# Design review: a minibinder for the OTU domain of TNFAIP3

The binder covers a helical patch and its neighboring loops on the OTU domain of human tumor necrosis factor alpha-induced protein 3 (TNFAIP3). On this surface, a phenylalanine and several leucines lie among polar and charged side chains.

Target sequence: LVALKTNGDGNCLMHATSQYMWGVQDTDLVLRKALFSTLKETDTRNFKFRWQLESLKSQEFVETGLCYDTRNWNDEWDNLIKMASTDTPMARSGLQYNSLEEIHIFVLCNILRRPIIVISDKMLRSLESGSNFAPLKVGGIYLPLHWPAQECYRYPIVLGYDSHHFVPLVTL

Starting binder, 68 residues: NRREELFDAILEIIGRAFGIDPENSERLRDLVENLLEMAEDLDEIEEILIANFPEEADEIRKVIDKFR

Predicted structure:
């Protein structure tokens, strides 16, 4: 597999996905706007439930639980929706767009009705160190579980993830 | 009331599955509340719970059956 370059402007998940599917980056924000519209304008309770469940499974929340036990989950969910917008981040990110998170990948694969596979080298490092490491991970297989399998494309989108950056992984 | 009884029963199942004391986890309580708000009926609740906690499937079926 070969990694193709994508712009590092905060929209790289969408650039990588668009490049994989159509050979062009998401510079017109077609995928980003579809994500934001889905999160703003549809019933997202099932996505929110999935997010809550995966958050509880994460050792990151368990290991750092002081902050998360007092956190308002509705405010956190609203912030995840806002992160999908095309607005420039309020924080000192330095990026034109907010970076997207694991839940956004799951929503995207359901929008597309197509699996997304993210390959991250952090999974290999965790196994080599022998650490008990099971946080919410960007790497993994994201299935479009809101749709019957027969209504979904069988061929996954394959992305690489390294240093907070997404690239498409293609065969030559 | 009956909704509160169902909430408490589901909370106990999921709390044991995660090893979390349900009395001390607002996150767990919020998750169960969302499940009850998003599911249309008891069959959907049961299906979602079994899909996510397959090792507890027999207990889930027993608990949900009490509320049918």
């Amino acid at each position: 597999l070969v990694a193709l370059k994508t712009n590092g402007d905060g929209n790289c998940l969408m650039h990588a996905t668009s490049q994989y599917m159509w050979g062009v980056q998401d510079t017109d924000l077609v995928l980003r706007k579809a994500l934001f519209s889905t999160l703003k304008e549809t019933d997202t309770r099932n996505f929110k439930f999935r997010w809550q469940l995966e958050s509880l499974k994460s050792q990151e929340f368990v290991e750092t639980g002081l902050c998360y036990d007092t956190r308002n989950w509705n405010d956190e969910w609203d912030n995840l929706i806002k992160m999908a917008s095309t607005d420039t981040p309020m924080a000192r990110s330095g990026l034109q767009y907010n970076s997207l998170e694991e839940i956004h990948i799951f929503v995207l694969c359901n929008i597309l009705r197509r699996p997304i596979i993210v390959i991250s080298d952090k999974m290999l490092r965790s196994l080599e160190s022998g650490s008990n490491f099971a946080p919410l991970k960007v790497g993994g297989i994201y299935l479009p579980l809101h749709w019957p399998a027969q209504e979904c494309y069988r061929y996954p989108i394959v992305l690489g993830y390294d240093s907070h950056h997404f690239v498409p992984l293609v065969t030559l | 009331n009956r909704r509160e009884e169902l909430f408490d029963a589901i909370l106990e199942i999921i709390g044991r599955a995660f090893g979390i004391d349900p009395e001390n986890s607002e996150r767990l309580r919020d998750l169960v509340e969302n499940l009850l708000e998003m599911a249309e009926d008891l069959d959907e609740i049961e299906e979602i719970l079994i899909a996510n906690f397959p090792e507890e499937a027999d207990e889930i079926r027993k608990v949900i059956d009490k509320f049918r």

At the start, binder F18 on helix 1 rests against target L53, L56 and K57. Binder helix 2 places L31, L35 and M38 around target F49, while its R27 forms a salt bridge with target D69. Helix 3 adds I48 against target F49 and N52 against target L53.

Every structure and binding outcome here is a prediction, untested by experiment. Each round mutates the running best, and mutations always refer to binder positions.

## Helix 2 and the central hydrophobic patch

Round 1 makes M38Q on helix 2, and predicted binding is improved. The methionine lies against target R45, N46 and F49, whereas the glutamine hydrogen-bonds to target K48. The binder shifts, bringing its D30 to target T70 and its L31 to target W73. An amide may suit this charged border better than a nonpolar chain. M38Q is carried forward.

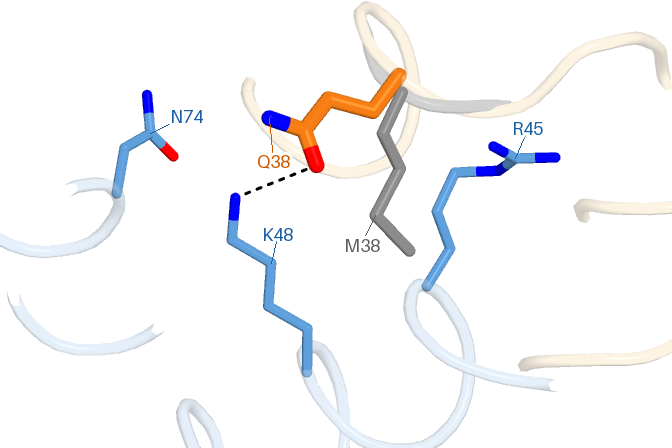
M38Q beside target R45, K48 and N74, with the old binder laid onto the new pose, the old side chain gray, the new one orange and target residues blue. Throughout, dashed lines are the polar contacts of just the one model drawn; the discussion ignores those that don't recur across predictions.

Round 2, N34D/A39L, gives a predicted loss. Binder N34 hydrogen-bonds to target Q52, but the aspartate finds no lasting partner, and loop position 39 only grazes target R45 with either side chain. The pose moves and the new contacts with target T70 and W73 disappear. The pair is dropped.

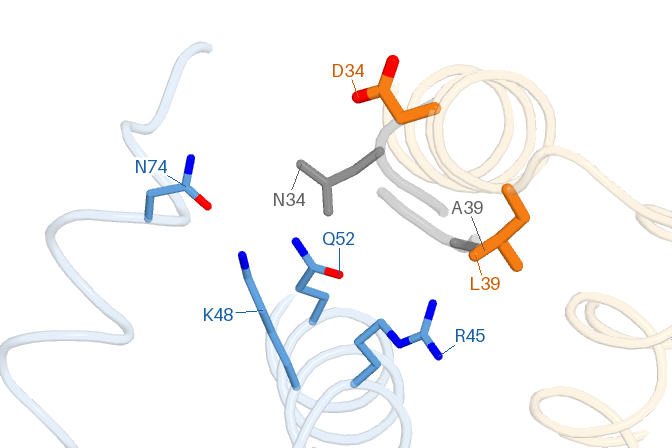
N34D/A39L with target R45, K48, Q52 and N74.

In round 3, F18W/L31R is strongly disfavored by the calculation. Binder F18 touches target L53 and L56, and binder L31 nestles among target F49, Q52, L53, L56 and W73. The mutant cannot be placed reliably. Burying a charge in this largely nonpolar site is a plausible cause, though the bulkier tryptophan may contribute.

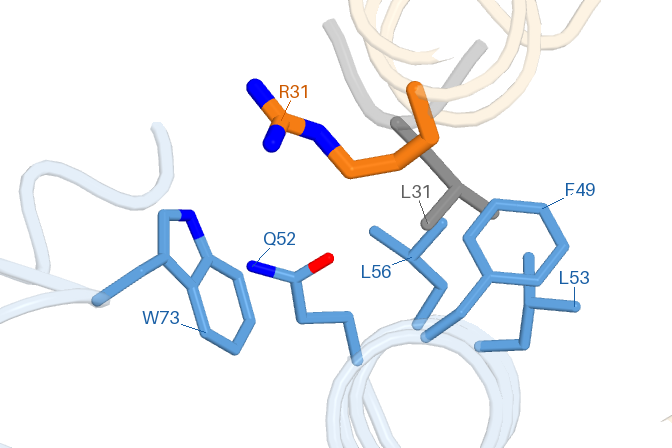
L31R among target F49, Q52, L53, L56 and W73.

## Helix 3 and the polar contacts of helix 2

Round 4 tries A51Q on helix 3 and leaves predicted binding essentially unchanged. The glutamine keeps the alanine's contact with target H146 and adds hydrogen bonds to that residue's backbone and to target N46. These may only repay the cost of taking polar groups out of water. The running best keeps its alanine.

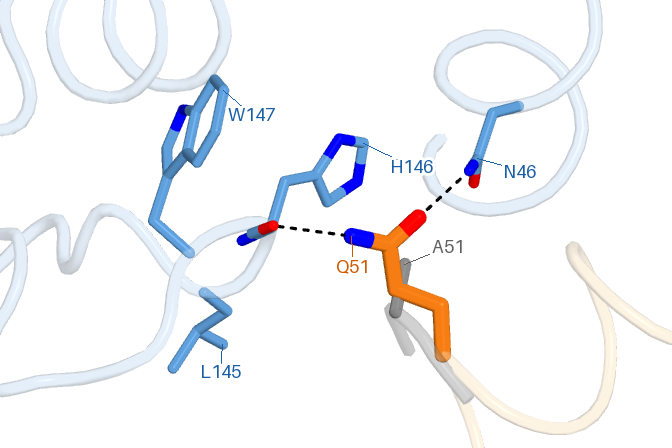
A51Q near target N46, L145, H146 and W147.

The round 5 variant, F18L/I48F, is expected to be a much weaker binder. Position 18 trades target L53 and L56 for K57, while position 48 keeps target R45 and N46 but loses F49. Both sites give up hydrophobic partners, which probably explains the result, although their shares cannot be separated.

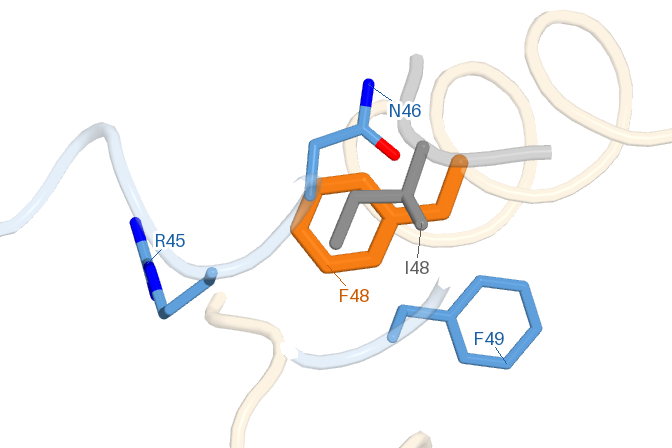
I48F with target R45, N46 and F49.

Round 6 makes N34D alone, and predicted binding is reduced. The aspartate retains the hydrogen bond to target Q52, so the local contact does not explain the loss. The cost may be indirect, as binder R27 leaves target L56 and binder D30 leaves target T70.

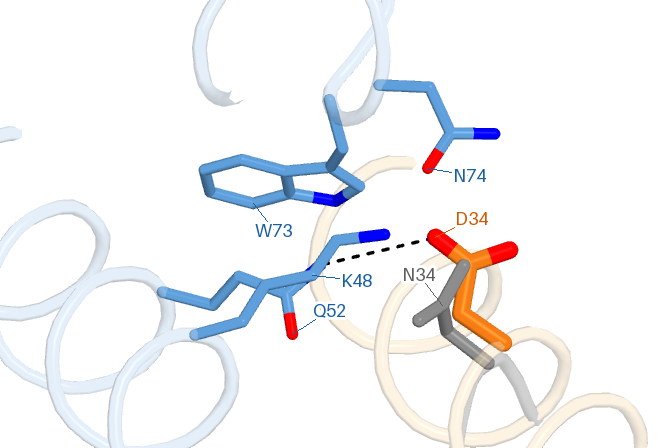
N34D near target K48, Q52, W73 and N74.

With D30K/E40N, round 7 brings a large predicted loss. Binder D30 hydrogen-bonds to target T70, and E40, in a binder loop, forms a salt bridge with target R45. The mutant has no dependable pose. Removing acidic groups that face a surface rich in lysine and arginine may be costly, but neither mutation is isolated.

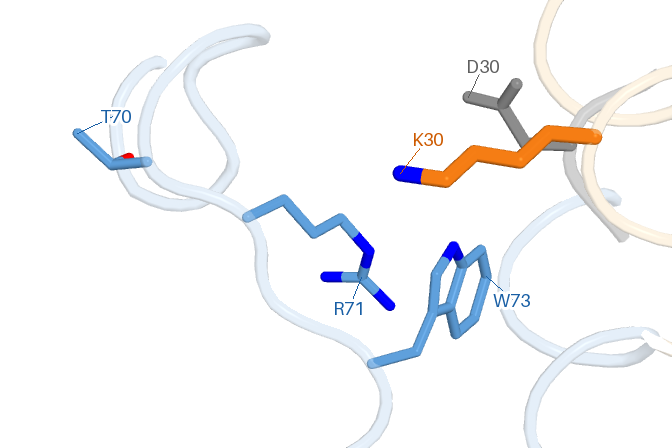
D30K with target T70, R71 and W73.

Round 8 puts E44Y/N52Y on helix 3, and predicted binding is sharply reduced. Binder E44 pairs with the charge of target R45. Binder N52 hydrogen-bonds to target N46 and H146 while fitting against F49, R50 and L53. No clear binding mode survives, perhaps because the tyrosines remove a charge pair and crowd a compact polar site.

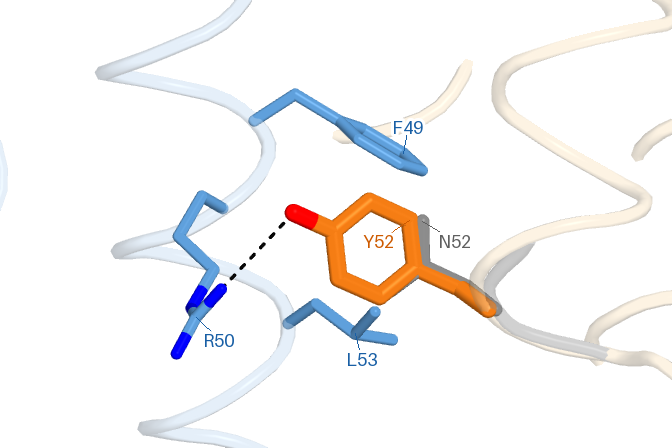
N52Y beside target F49, R50 and L53, with the old binder laid onto the new pose.

In round 9, L31F/E44W is heavily disfavored by the calculation. It enlarges the leucine that sits against target F49 and L53 and removes the salt bridge to target R45. The resulting placement is too uncertain to read contacts from. Loss of binder E44 is shared with round 8, which suggests that the acid matters without proving it.

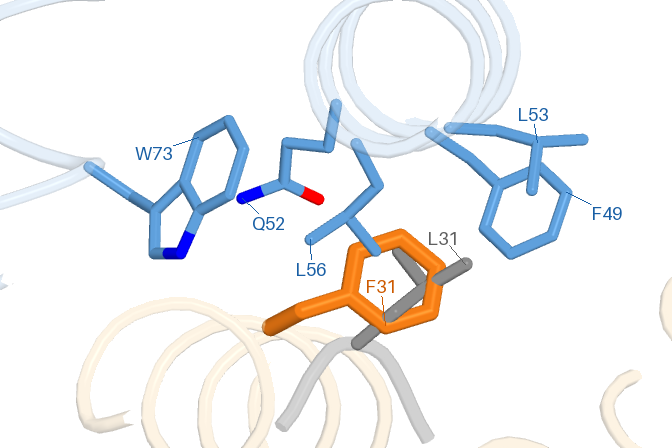
L31F among target F49, Q52, L53, L56 and W73.

Round 10, A51H/N52L, is expected to give a far weaker binder. A ring replaces the small alanine beside target H146, and leucine cannot make the asparagine's side-chain hydrogen bonds to target N46 and H146. Either could disturb this polar corner, but the calculation settles on no trustworthy pose. The running best still carries only M38Q.

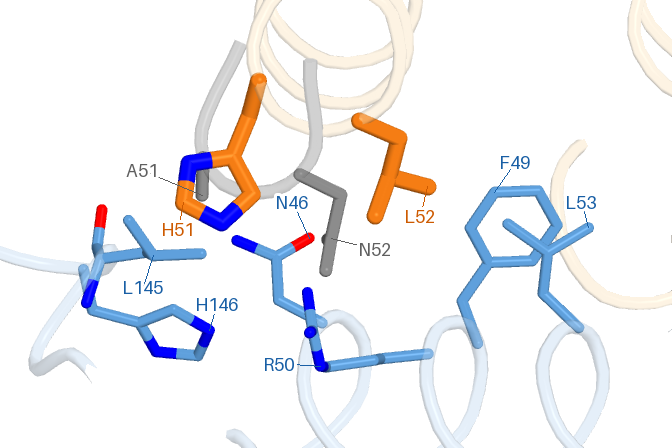
A51H/N52L with target N46, F49, R50, L53, L145 and H146.

## The flanks near target D69 and H146

Round 11 introduces R27E/A51E, with a predicted loss. Binder position 27 stays on target L56 but loses its hydrogen bond to the backbone of target S55, and now holds a negative charge near target D69. The shifted pose brings binder E26 near that aspartate too. Repulsion may contribute, as may the new charge at binder position 51, despite its hydrogen bond to target N46.

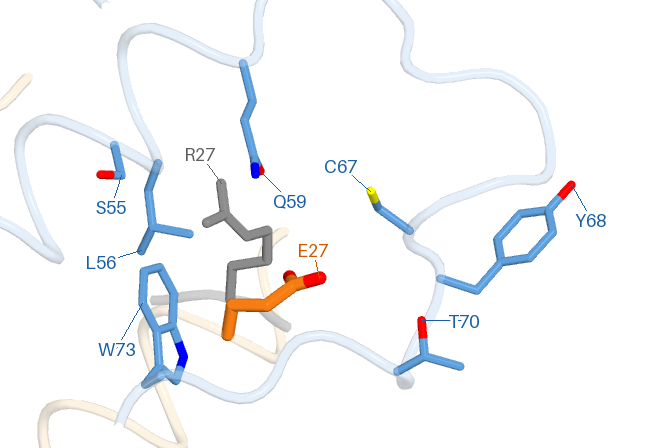
R27E near target S55, L56, Q59, Y68 and T70.

Round 12 combines A39L/A51Q for a slight predicted gain. The glutamine again hydrogen-bonds to target N46 and the H146 backbone, and binder N52 gains a hydrogen bond to target R50. The leucine only brushes target R45, and contacts with target T70 and W73 are lost. These contacts do not explain why the pair does better than A51Q alone. Both mutations join the running best.

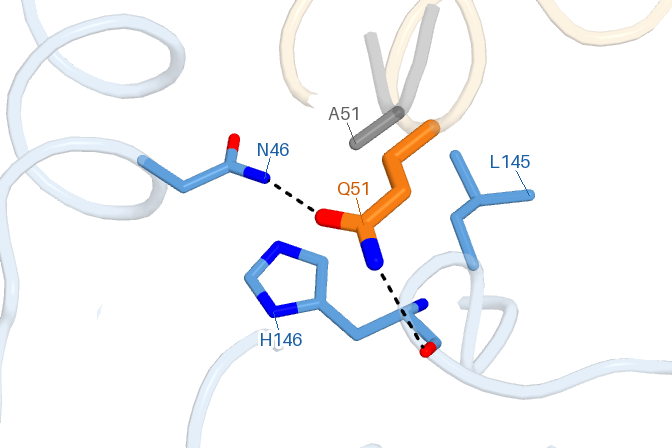
A51Q beside target N46, L145 and H146.

In round 13, N34D/K62E is slightly favored by the calculation. Neither position 34 nor position 62, on helix 4, holds a steady target contact before or after, although binder R27 gains a hydrogen bond to the backbone of target Y68. Added negative charge might complement the basic target surface at a distance. Given the loss with N34D in round 6, any benefit seems to depend on K62E or the changed background. Both are kept.

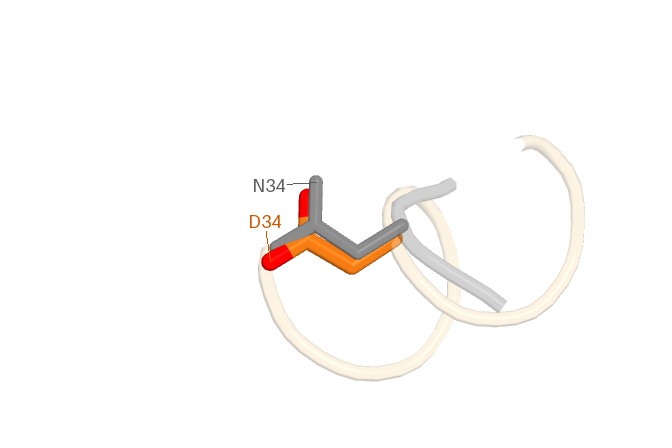
N34D, with no target residue close enough to be drawn.

Round 14 tests R27E/L39A, and predicted binding is about the same. The arginine contacts target L56, Y68, R71 and W73. The glutamate keeps L56 and hydrogen-bonds to the backbone of target D69, despite their like charges. Position 39 remains marginal to target R45. An acid at 27 thus appears tolerable in this setting, but the pair is not adopted.

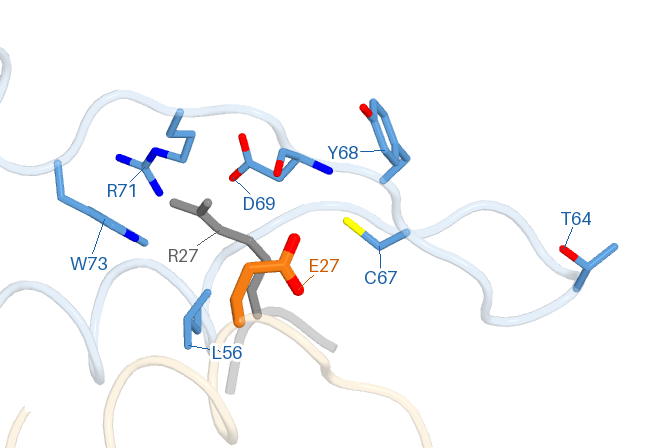
R27E with target L56, Y68, D69, R71 and W73.

L39W/P54W, in round 15, produces no appreciable predicted gain or loss. Both positions lie in binder loops. W39 leans more fully on target R45, while position 54 still has no regular partner. Extra aromatic surface at the periphery seems to add little, and the running best stands.

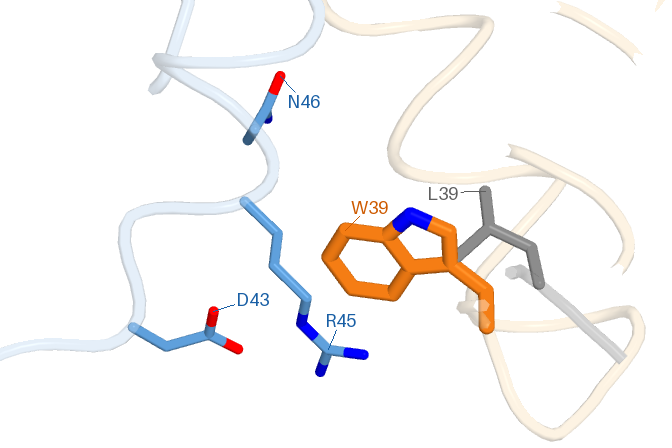
L39W near target D43, R45 and N46.

## Across the target helix from N46 to K57

Round 16 makes F18K/R27Q, and predicted binding is reduced. The phenylalanine lies along target L53, E54 and K57, whereas the lysine loses that packing and sets a positive charge beside K57. The glutamine keeps target R71 and W73 but exchanges L56 and Y68 for Q59. Lost hydrophobic contact and charge repulsion are both plausible causes.

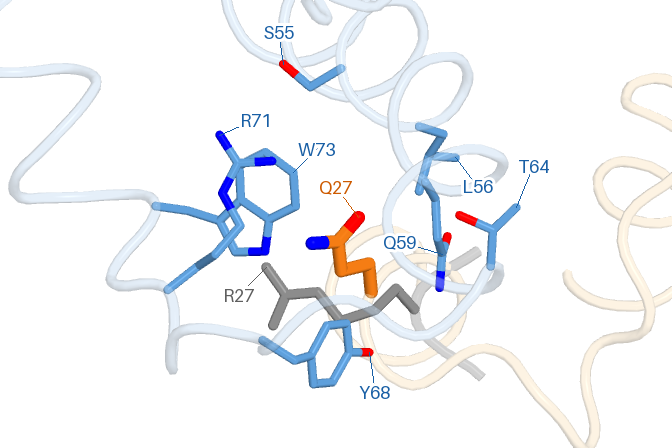
R27Q with target L56, Q59, Y68, R71 and W73.

The round 17 variant, L31F/N52Q, is expected to be a weaker binder. The phenylalanine keeps target F49, Q52 and L53 and adds L56 as the pose shifts. At binder position 52, the longer amide touches target L53 but loses the hydrogen bonds to target N46 and R50. Asparagine's shorter reach may matter, though L31F could share the blame.

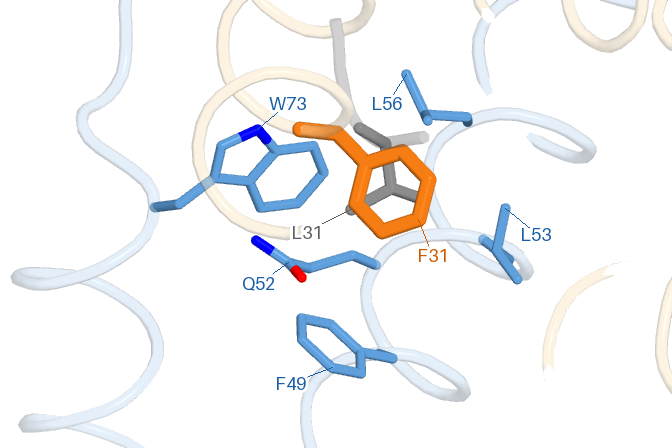
L31F beside target F49, Q52, L53, L56 and W73.

Round 18 places R27W/D30R on helix 2 and yields a predicted gain. Position 27 leaves target Y68, R71 and W73 to lay its indole against target L53, L56 and K57. Position 30, previously unengaged, now rests on target Y68 and forms a salt bridge with D69. Binder L31 and D34 also reach target Y68. The mutations may be complementary, with tryptophan covering nonpolar surface while the new arginine holds the loop. Both are carried forward.

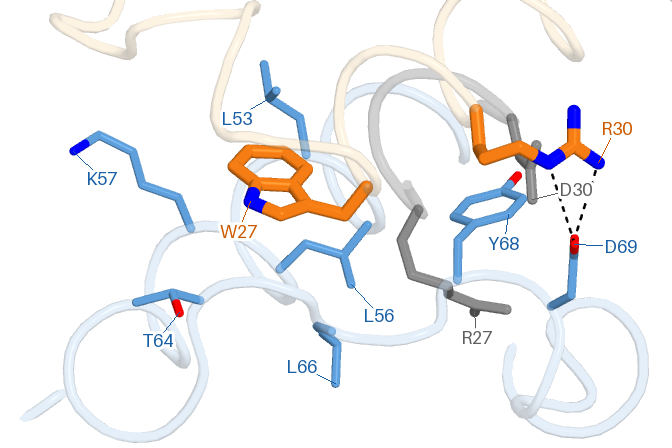
R27W/D30R with target L53, L56, K57, Y68 and D69.

In round 19, Q51E is disfavored by the calculation. The glutamate still hydrogen-bonds to target N46 and touches H146, but the bond to the H146 backbone is gone. Neighboring binder N52 also loses hydrogen bonds to target N46 and R50 and its packing on F49. The two side chains are nearly the same size, so the likely cause is the missing amide donor or the added charge. Glutamine stays.

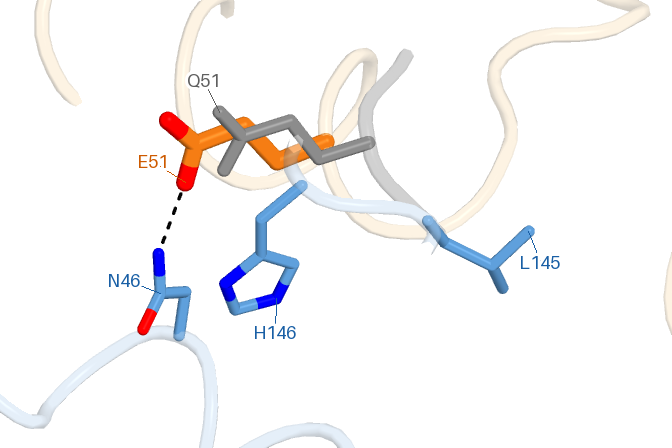
Q51E near target N46, L145 and H146.

## The whole interface

The best design overall comes from round 18 and carries R27W/D30R/N34D/M38Q/A39L/A51Q/K62E. Its interface is confidently modelled, and it is expected to be a much stronger binder than the start.

Final sequence: NRREELFDAILEIIGRAFGIDPENSEWLRRLVEDLLEQLEDLDEIEEILIQNFPEEADEIREVIDKFR

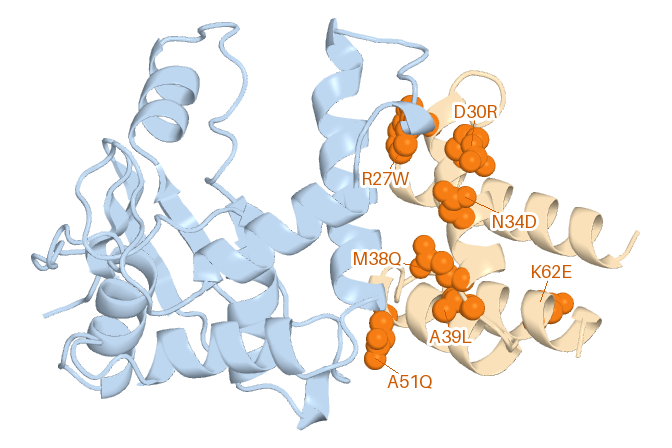
The final complex, with the target pale blue, the binder pale orange and side chains that differ from the start as orange spheres.

The predictions favor a hydrophobic center over target F49, L53 and L56, supplied by binder F18, W27, L31, L35, I48 and F53. Variants with a positive charge at 18 or 31, or phenylalanine at 31 or 48, are disfavored, though each carries a second mutation.

Around that center, the predictions favor specific polar partners. Binder R30, introduced together with W27, meets target Y68 and D69, and binder D34 hydrogen-bonds to the same tyrosine. An acid at binder position 44 pairs with target R45. Neutral amides at 51 and 52 link target N46, R50 and H146, while added bulk at binder positions 39 and 54 offers no predicted benefit. The calculations argue directly against glutamate in place of Q51 and, from paired mutations only, against replacing binder E44 or N52.